A nanobody against bacterial 2,3,4,5-tetrahydropyridine-2,6-dicarboxylate N-acetyltransferase

The surface that this nanobody covers on bacterial 2,3,4,5-tetrahydropyridine-2,6-dicarboxylate N-acetyltransferase runs from a group of short strands, across their connecting loops, to one face of a helix. Aliphatic side chains and prolines lie there among charged residues, most of them acidic.

The target sequence is: MCTRAAVLIGDHVMFGPNVTVITGSHRTDIVGRYMSTIGNDEKLPDNDSPIVFEGDNWVATGATILKGVTIGYGSIVAAGAIVTNDVPPFCVVGGVPAKIIKMRFREDVLKEHVRILDGLK

The starting nanobody sequence is: QVQLQESGGGLVQPGGSLRLSCAASGFISSYYPLSWVRQAPGEGREWVSYISGDGNFAYYADSVKGRFTIARDNVKNTLYLLMDSLKSDDTAVYYCARTGRLSTRLRSVSGLDVWGQGTQVTVSS

Co-folded model of the target and the binder:
């Protein structure tokens, strides 16, 4: 387990049980070195990268979120997904590796949804 | 239709400051993240900064961290870039751009789908 960078959690984020968040990694690129011998002081900047949940997220049971990933505002991570890339806003991602399954709303409904939310501010 | 228009560029001395603005027309609110991108003469486009749709999260390229500040006003539909401690290396055309709905790279040039026309920033003694 490596928590070498920040985990930033916006408003209205829900986590199911057994969600795993991993902000760290190891160098894999040094010729002639076993990966286990490469110390933390030798890491490249993106080896340890923050994970961000921008808000209004549902991260379902058993999902894994890897270093450097931003979960876009309003998005859902399906159960058991392994998220290795950023997730755009208002979508559902799932699978291993996670891919976009669908959008939360049709375009016209999304515009109304966001209009209402903007009015609450 | 969605349009983005930058303003506020100009000539400034090293160490100086500028504030760029990007006016959005059409419906752009907390729904879409926004970015600043720059392109120096003879070079490719470089992602500079990102702000989340609701304005609560901001990120910066290493080359500008600590010197640049991104902000947005969703009531006025305006994106800003406050640039302090400007250097000659900051000379470029600066674009504002919108993150695409299907982008899986939120902090990069490749994820951007609507672009402004750009505003020139020149840092010269």
């Amino acid at each position: 387990m490596c928590t070498r960078a920040a985990v930033l959690i916006g408003d209205h984020v829900m986590f199911g049980p057994n969600v795993t968040v991993i902000t760290g990694s190891h160098r894999t690129d040094i010729v002639g070195r076993y990966m286990s011998t490469i110390g933390n002081d030798e890491k490249l900047p993106d080896n340890d990268s923050p994970i961000v949940f921008e808000g209004d997220n549902w991260v379902a049971t058993g999902a894994t979120i890897l270093k450097g990933v931003t979960i876009g505002y309003g998005s859902i991570v399906a159960a058991g997904a392994i998220v290795t890339n950023d997730v755009p806003p208002f979508c559902v991602v799932g699978g291993v590796p996670a891919k976009i399954i669908k959008m939360r709303f049709r375009e016209d409904v999304l515009k109304e949804h966001v209009r209402i939310l903007d009015g609450l501010k | 239709q969605v349009q983005l228009q930058e303003s506020g560029g100009g000539l400034v001395q090293p160490g100086g400051s500028l504030r760029l603005s990007c006016a959005a027309s059409g419906f752009i609110s907390s729904y879409y993240p926004l970015s600043w991108v720059r392109q120096a003469p003879g070079e490719g486009r470089e992602w500079v900064s990102y702000i989340s749709g609701d304005g609560n999260f901001a990120y910066y390229a290493d080359s500008v961290k600590g010197r640049f500040t991104i902000a947005r006003d969703n009531v006025k539909n305006t994106l800003y870039l406050l640039m302090d401690s400007l250097k000659s290396d900051d000379t470029a055309v600066y674009y504002c751009a919108r993150t695409g709905r299907l982008s899986t790279r939120l902090r990069s040039v490749s994820g951007l789908d609507v672009w402004g026309q750009g505003t020139q920033v020149t840092v010269s003694s």

Numbering is sequential along each chain and follows no antibody scheme. All structures and outcomes here are computed, and none has been confirmed by experiment. Each step edits the binder's complementarity-determining regions (CDRs) in the best design so far and is judged against that design.

The first step, Asp54Asn/Leu102Arg, improves predicted affinity over the starting design. In CDR2, Asp54 rests against target Tyr73, whereas Asn54 only brushes that ring and target Glu54. In CDR3, Arg102 keeps the leucine's contact with target Ile100. Binder Tyr32 gains a hydrogen bond to target Glu107, and binder Phe27 leaves target Lys111. Removing a negative charge and adding a positive one may suit this acidic surface, though neither edit can be credited alone. Both are carried forward.

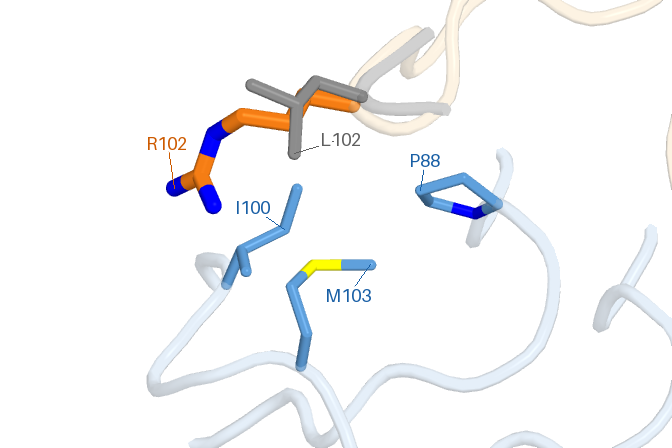
Leu102Arg beside target Pro88, Ile100 and Met103, with the old side chain in gray, the new one in orange and target residues in blue. In every panel, a dashed line is a polar contact in that particular model; the text counts only contacts that most of the models share.

For Ser103Val, the bottom line is poorer predicted binding. Both serine and valine at this CDR3 position only graze target Asp86 and Pro88. Nearby, binder Thr104 gains contact with target Asn85, while binder Arg107 loses its hydrogen bond to the backbone of target Gly68. The branched valine may shift the loop unfavorably, and Ser103 stays.

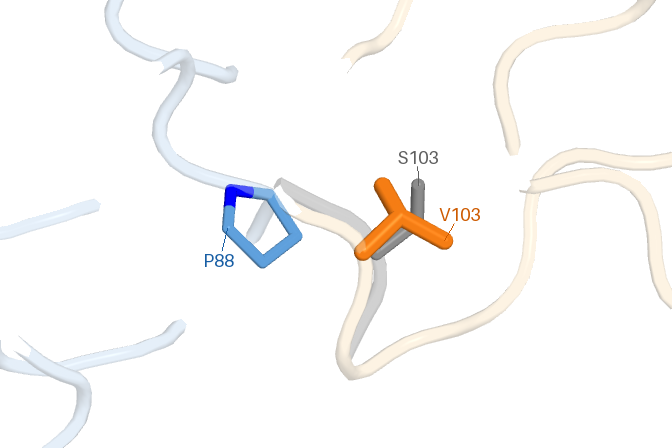
Ser103Val beside target Pro88.

With Arg101Trp, modelled binding worsens sharply. Arg101 in CDR3 lies against target Met103 and forms a salt bridge with Glu107 on the target helix. Tryptophan keeps the methionine contact and reaches target Leu110, but has no charge to pair with the glutamate. Binder Arg102 also loses target Ile100, although binder Arg107 gains a hydrogen bond to target Thr70. Added nonpolar contact seems a poor exchange for the ion pair.

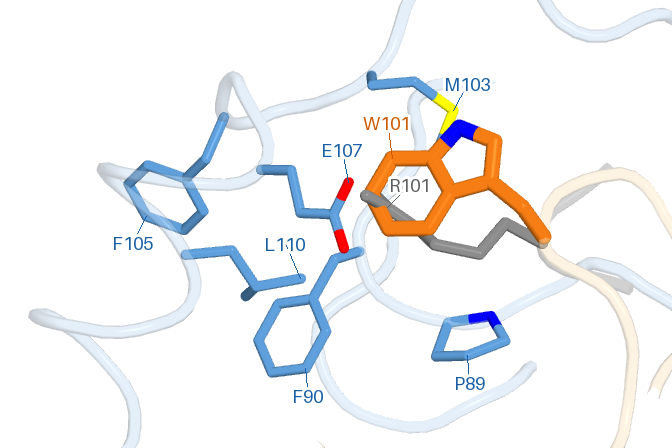
Arg101Trp among target Pro89, Phe90, Met103, Glu107 and Leu110.

The Tyr32Asn/Phe57Leu variant is expected to bind far less avidly than the best design so far. In CDR1, Asn32 gives up the tyrosine's hydrogen bond to target Glu107. In CDR2, Phe57 spreads across target Leu8, Gly10, Val52 and Glu54, of which leucine retains only Glu54. Uncovering this patch is a plausible cause, although the step does not separate the two edits.

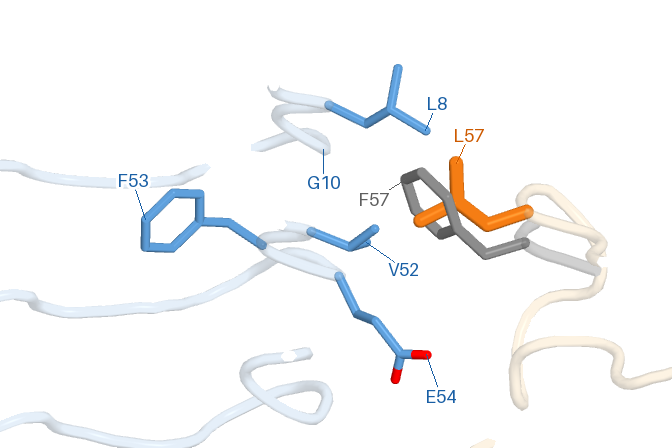
Phe57Leu against target Leu8, Gly10, Val52, Phe53 and Glu54.

Tyr32Asp gives a binder predicted to be tighter than the best design so far. The hydrogen bond to target Glu107 disappears, and aspartate finds no lasting partner. Binder Phe27 now meets target Glu107 and Lys111, while binder Ile28 leaves that lysine. The benefit may come indirectly from a rearranged CDR1, and the tyrosine's hydrogen bond appears dispensable. Asp32 is carried forward.

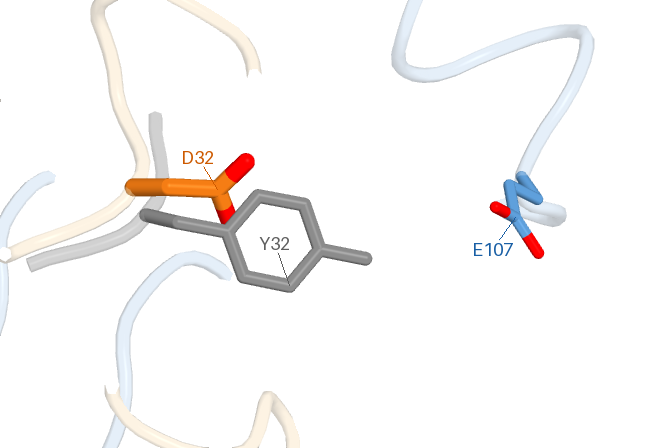
Tyr32Asp near target Glu107.

Predicted affinity for Arg102Gly/Ser103Thr is reduced. At this stage Arg102 lies along Ile100 and Met103 in a target strand, while glycine only skims target Pro88 and Ile100. Threonine at binder position 103 stays as peripheral as serine. The methylene groups of arginine offer nonpolar surface, so their loss may matter, but a branched residue at 103 could also contribute.

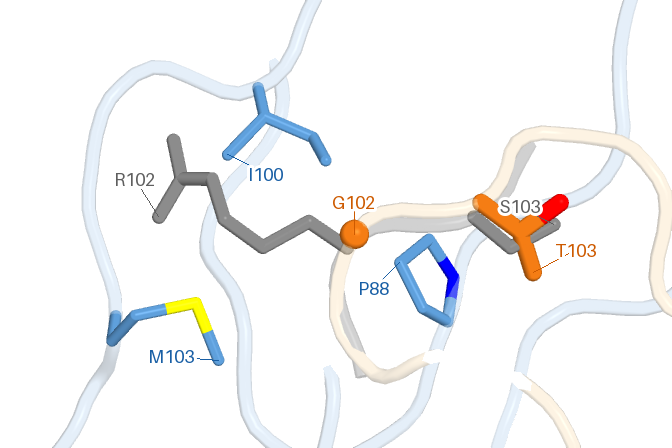
Arg102Gly/Ser103Thr beside target Pro88, Ile100 and Met103.

The verdict on Arg101Ile/Thr104Asn is much poorer computed binding. Isoleucine forfeits the salt bridge to target Glu107, and neighboring binder Arg102 comes away from target Ile100 and Met103. Asn104 preserves the main-chain hydrogen bond with target Asp86 and adds contact with target Asn85. Given the earlier tryptophan result, removal of Arg101 is the likelier cause.

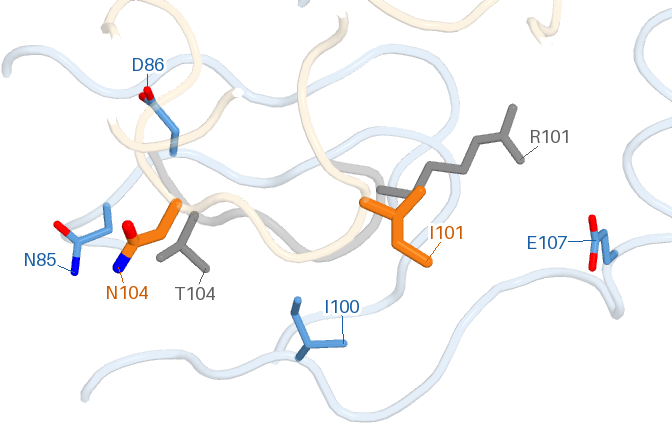
Arg101Ile/Thr104Asn with target Asn85, Asp86, Ile100 and Glu107.

When the edit is Tyr31Asp, predicted binding worsens greatly. Tyr31 in CDR1 sits against target Phe90 and Val114. Aspartate still touches both, along with target Leu110, but a carboxylate probably pays heavily for shedding water among such nonpolar neighbors. Binder Phe27 also loses target Glu107 and Lys111, and binder Arg102 loses target Met103.

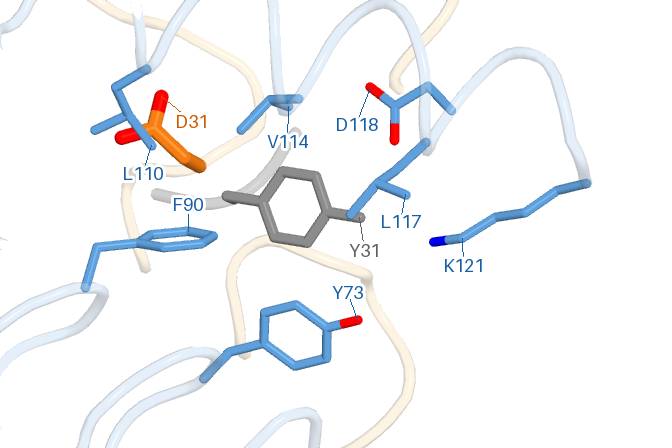
Tyr31Asp among target Phe90, Leu110, Val114, Leu117 and Asp118.

The Phe57Gln/Arg105Glu variant is predicted to bind much less avidly than the best design so far. Before the edits, Phe57 covers the patch around target Leu8 and Val52, and Arg105 in CDR3 lightly touches target Asp86. The variant cannot be placed reliably on the target, so its contacts are unknown. Losing the ring and bringing an acid near that aspartate could both be costly.

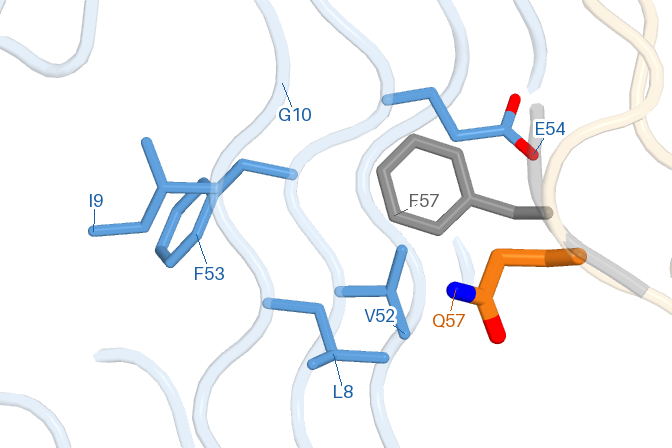
Phe57Gln with target Leu8, Gly10, Val52 and Glu54.

Tyr31Ile/Thr104Ser yields a binder expected to be on par with the best design so far. Ile31 keeps target Phe90 and Val114 and adds Leu110 and Lys111 on the same helix as the valine. Ser104 retains the hydrogen bond to target Asp86, which uses only backbone atoms. Set beside the aspartate result, this suggests that binder position 31 needs nonpolar bulk more than a ring. Neither edit is kept.

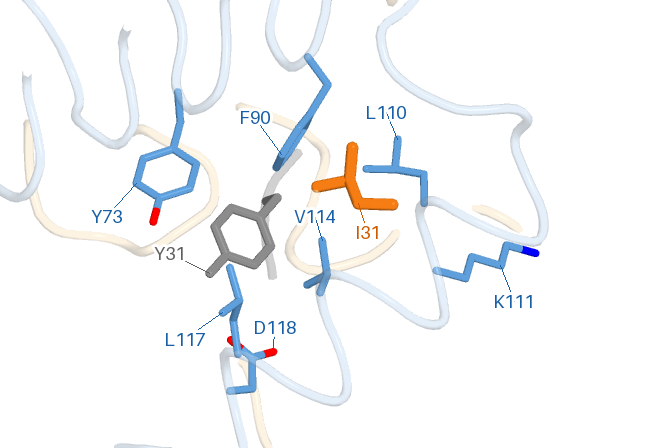
Tyr31Ile among target Phe90, Leu110, Lys111 and Val114.

Modelled affinity for Gly100Thr/Arg102Val is severely compromised. Binder position 100 in CDR3 hardly reaches target Pro88 with either residue. Val102 loses the arginine's hold on target Ile100 and Met103, while binder Ser29 gains contact with target Val114. The shorter side chain may explain part of the drop, and replacing glycine may restrict the loop in a way that contacts do not show.

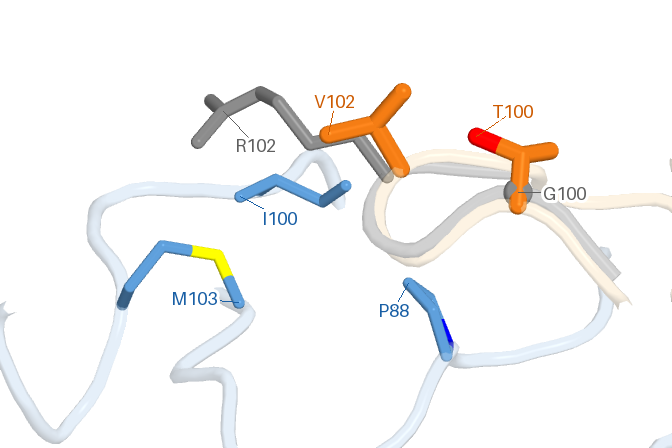
Gly100Thr/Arg102Val beside target Pro88, Ile100 and Met103.

For Arg102Gly/Arg105Ser, the net result is poorer predicted binding. Glycine again gives up close contact with target Ile100 and Met103, and Ser105, like the arginine it replaces, only grazes target Asp86. The loss shared by both glycine variants points toward Arg102, although this step also strips two positive charges from a loop facing an acidic surface.

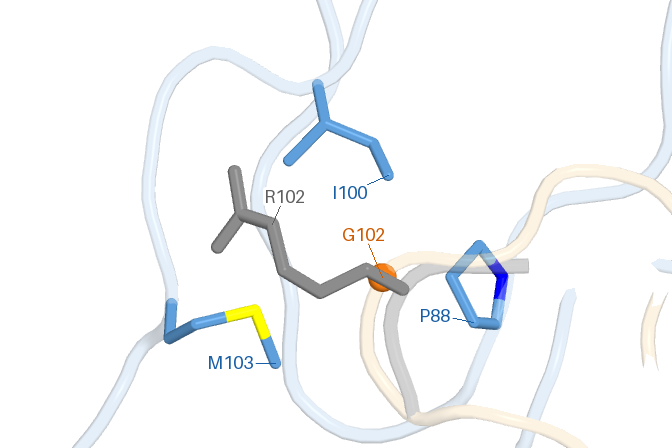
Arg102Gly near target Pro88, Ile100 and Met103.

With Pro33Thr/Arg102Tyr, computed binding worsens. Pro33 in CDR1 rests on target Pro89, which threonine scarcely reaches. Tyr102 maintains contact with target Ile100 and Met103 but carries no charge. On the target helix, binder Phe27 loses Glu107 and Lys111 as binder Tyr31 picks up the lysine. Either the loosened proline contact or the missing charge could be responsible.

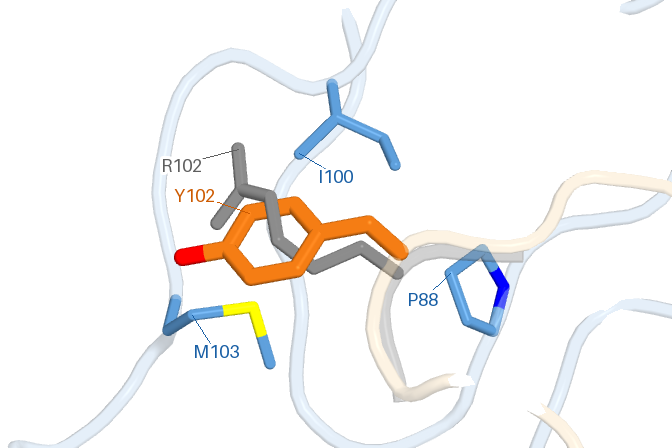
Arg102Tyr against target Pro88, Ile100 and Met103.

The Arg102Ile/Thr104Pro variant is expected to bind far more weakly than the best design so far. Ile102 makes only glancing contact with the target strand on which arginine lies, and binder Phe27 loses target Glu107. Pro104 keeps the backbone hydrogen bond with target Asp86, presumably through its carbonyl, since proline has no amide hydrogen. Reduced packing and a stiffened loop are both possible causes.

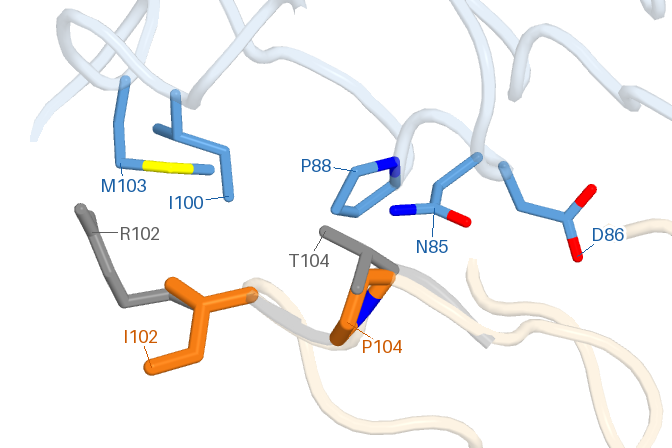
Arg102Ile/Thr104Pro with target Asn85, Asp86, Pro88, Ile100 and Met103.

Phe57Trp leaves predicted binding about level with the best design so far. The indole covers the same target residues as phenylalanine, extends to target Ile9 and forms a hydrogen bond to the backbone of target Glu54. Elsewhere, binder Arg107 loses its bond to target Gly68. The patch appears to accept a larger flat ring without rewarding it, and Phe57 stays.

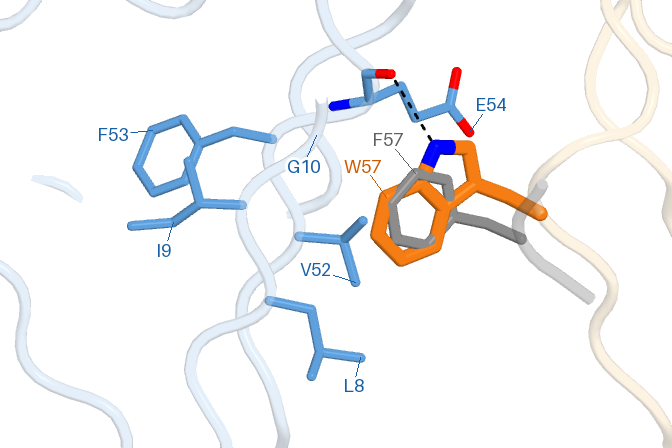
Phe57Trp over target Leu8, Ile9, Gly10, Val52 and Glu54.

Predicted affinity for Phe57Val falls steeply. Valine reaches only target Val52, abandoning target Leu8, Gly10 and Glu54, and binder Tyr59 loses its own contact with Val52. New CDR1 contacts, including a hydrogen bond from Tyr31 to target Lys121, do not compensate. This single edit isolates position 57 and suggests that broad coverage of the patch matters.

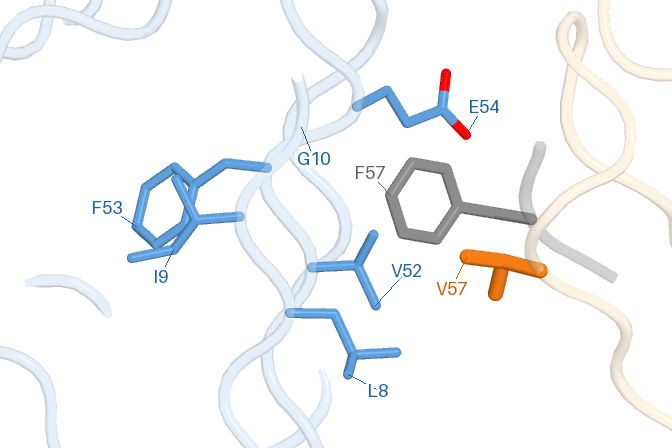
Phe57Val over target Leu8, Gly10, Val52 and Glu54.

The bottom line on Phe57Met/Ser103Val is much poorer modelled binding. Methionine retains target Leu8, Val52 and Glu54 but misses Gly10, and its flexible chain may be a weak substitute for a ring. Val103 remains peripheral, and binder Arg107 again loses target Gly68. Because Ser103Val is unfavorable alone in an earlier design, methionine cannot take all the blame.

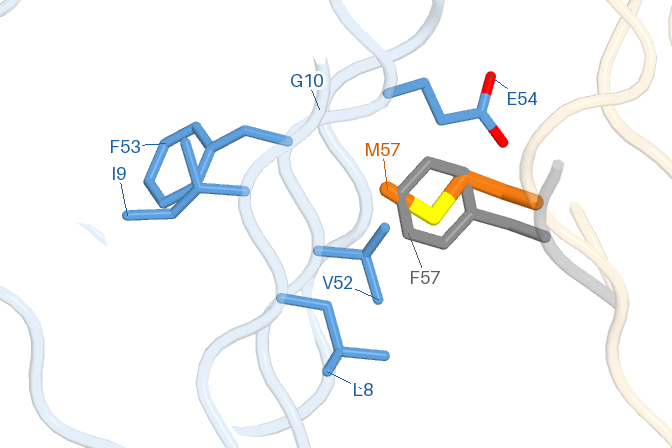
Phe57Met over target Leu8, Gly10, Val52 and Glu54.

When the edits are Phe27Val/Pro33Leu, predicted binding improves. Val27 gives up the phenylalanine's contacts with target Glu107 and Lys111, while Leu33 stays against target Pro89. Binder Tyr31 now hydrogen bonds to that glutamate and touches the lysine, and binder Asn54 bonds to the backbone of target Glu54. These gains may outweigh the loss of binder Ser30's hydrogen bond to target Asp118 and of binder Arg102's contact with target Met103. Both edits are kept, with their separate shares unknown.

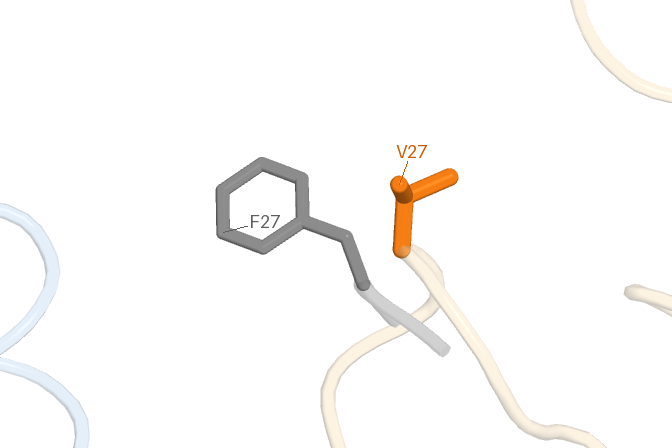
Phe27Val, with the old binder laid onto the new pose and no target residue near enough to draw.

The best design overall carries Phe27Val/Tyr32Asp/Pro33Leu/Asp54Asn/Leu102Arg. It is predicted to bind far better than the start, and its interface is modelled with confidence.

Its sequence is: QVQLQESGGGLVQPGGSLRLSCAASGVISSYDLLSWVRQAPGEGREWVSYISGNGNFAYYADSVKGRFTIARDNVKNTLYLLMDSLKSDDTAVYYCARTGRRSTRLRSVSGLDVWGQGTQVTVSS

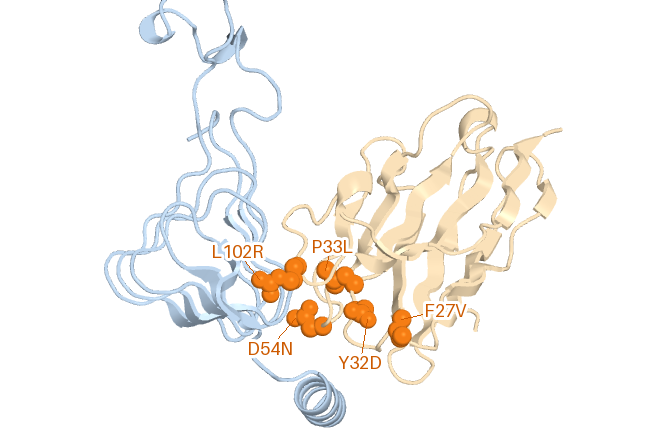
The whole final complex, with the target in pale blue, the binder in pale orange and side chains that differ from the start as orange spheres.

The predictions favor a binder that preserves three anchors present from the start. Position 57 wants a broad aromatic ring, phenylalanine or tryptophan, over target Leu8, Gly10, Val52 and Glu54. Position 101 wants arginine, paired with target Glu107. Position 31 wants nonpolar bulk against the target helix around Val114, with tyrosine or apparently isoleucine serving.

Around these anchors, the favored design places Arg102 on target Ile100 and a nonpolar residue at 33 on target Pro89, although both preferences rest on paired edits. Binder Tyr50, Asn54 and Tyr59 hydrogen bond to target Glu54, and the backbone at binder positions 104 and 106 holds target Asp86. The predicted gains come from edits beside the anchors, including the removal of CDR1 rings at 27 and 32, so more contact at an edited position need not mean a better design.

The predictions disfavor a small or nonaromatic residue at binder position 57, a hydrophobic replacement for Arg101, aspartate at 31 and valine at 103. With less certainty, they also argue against shortening Arg102 or constraining CDR3 at positions 100 and 104.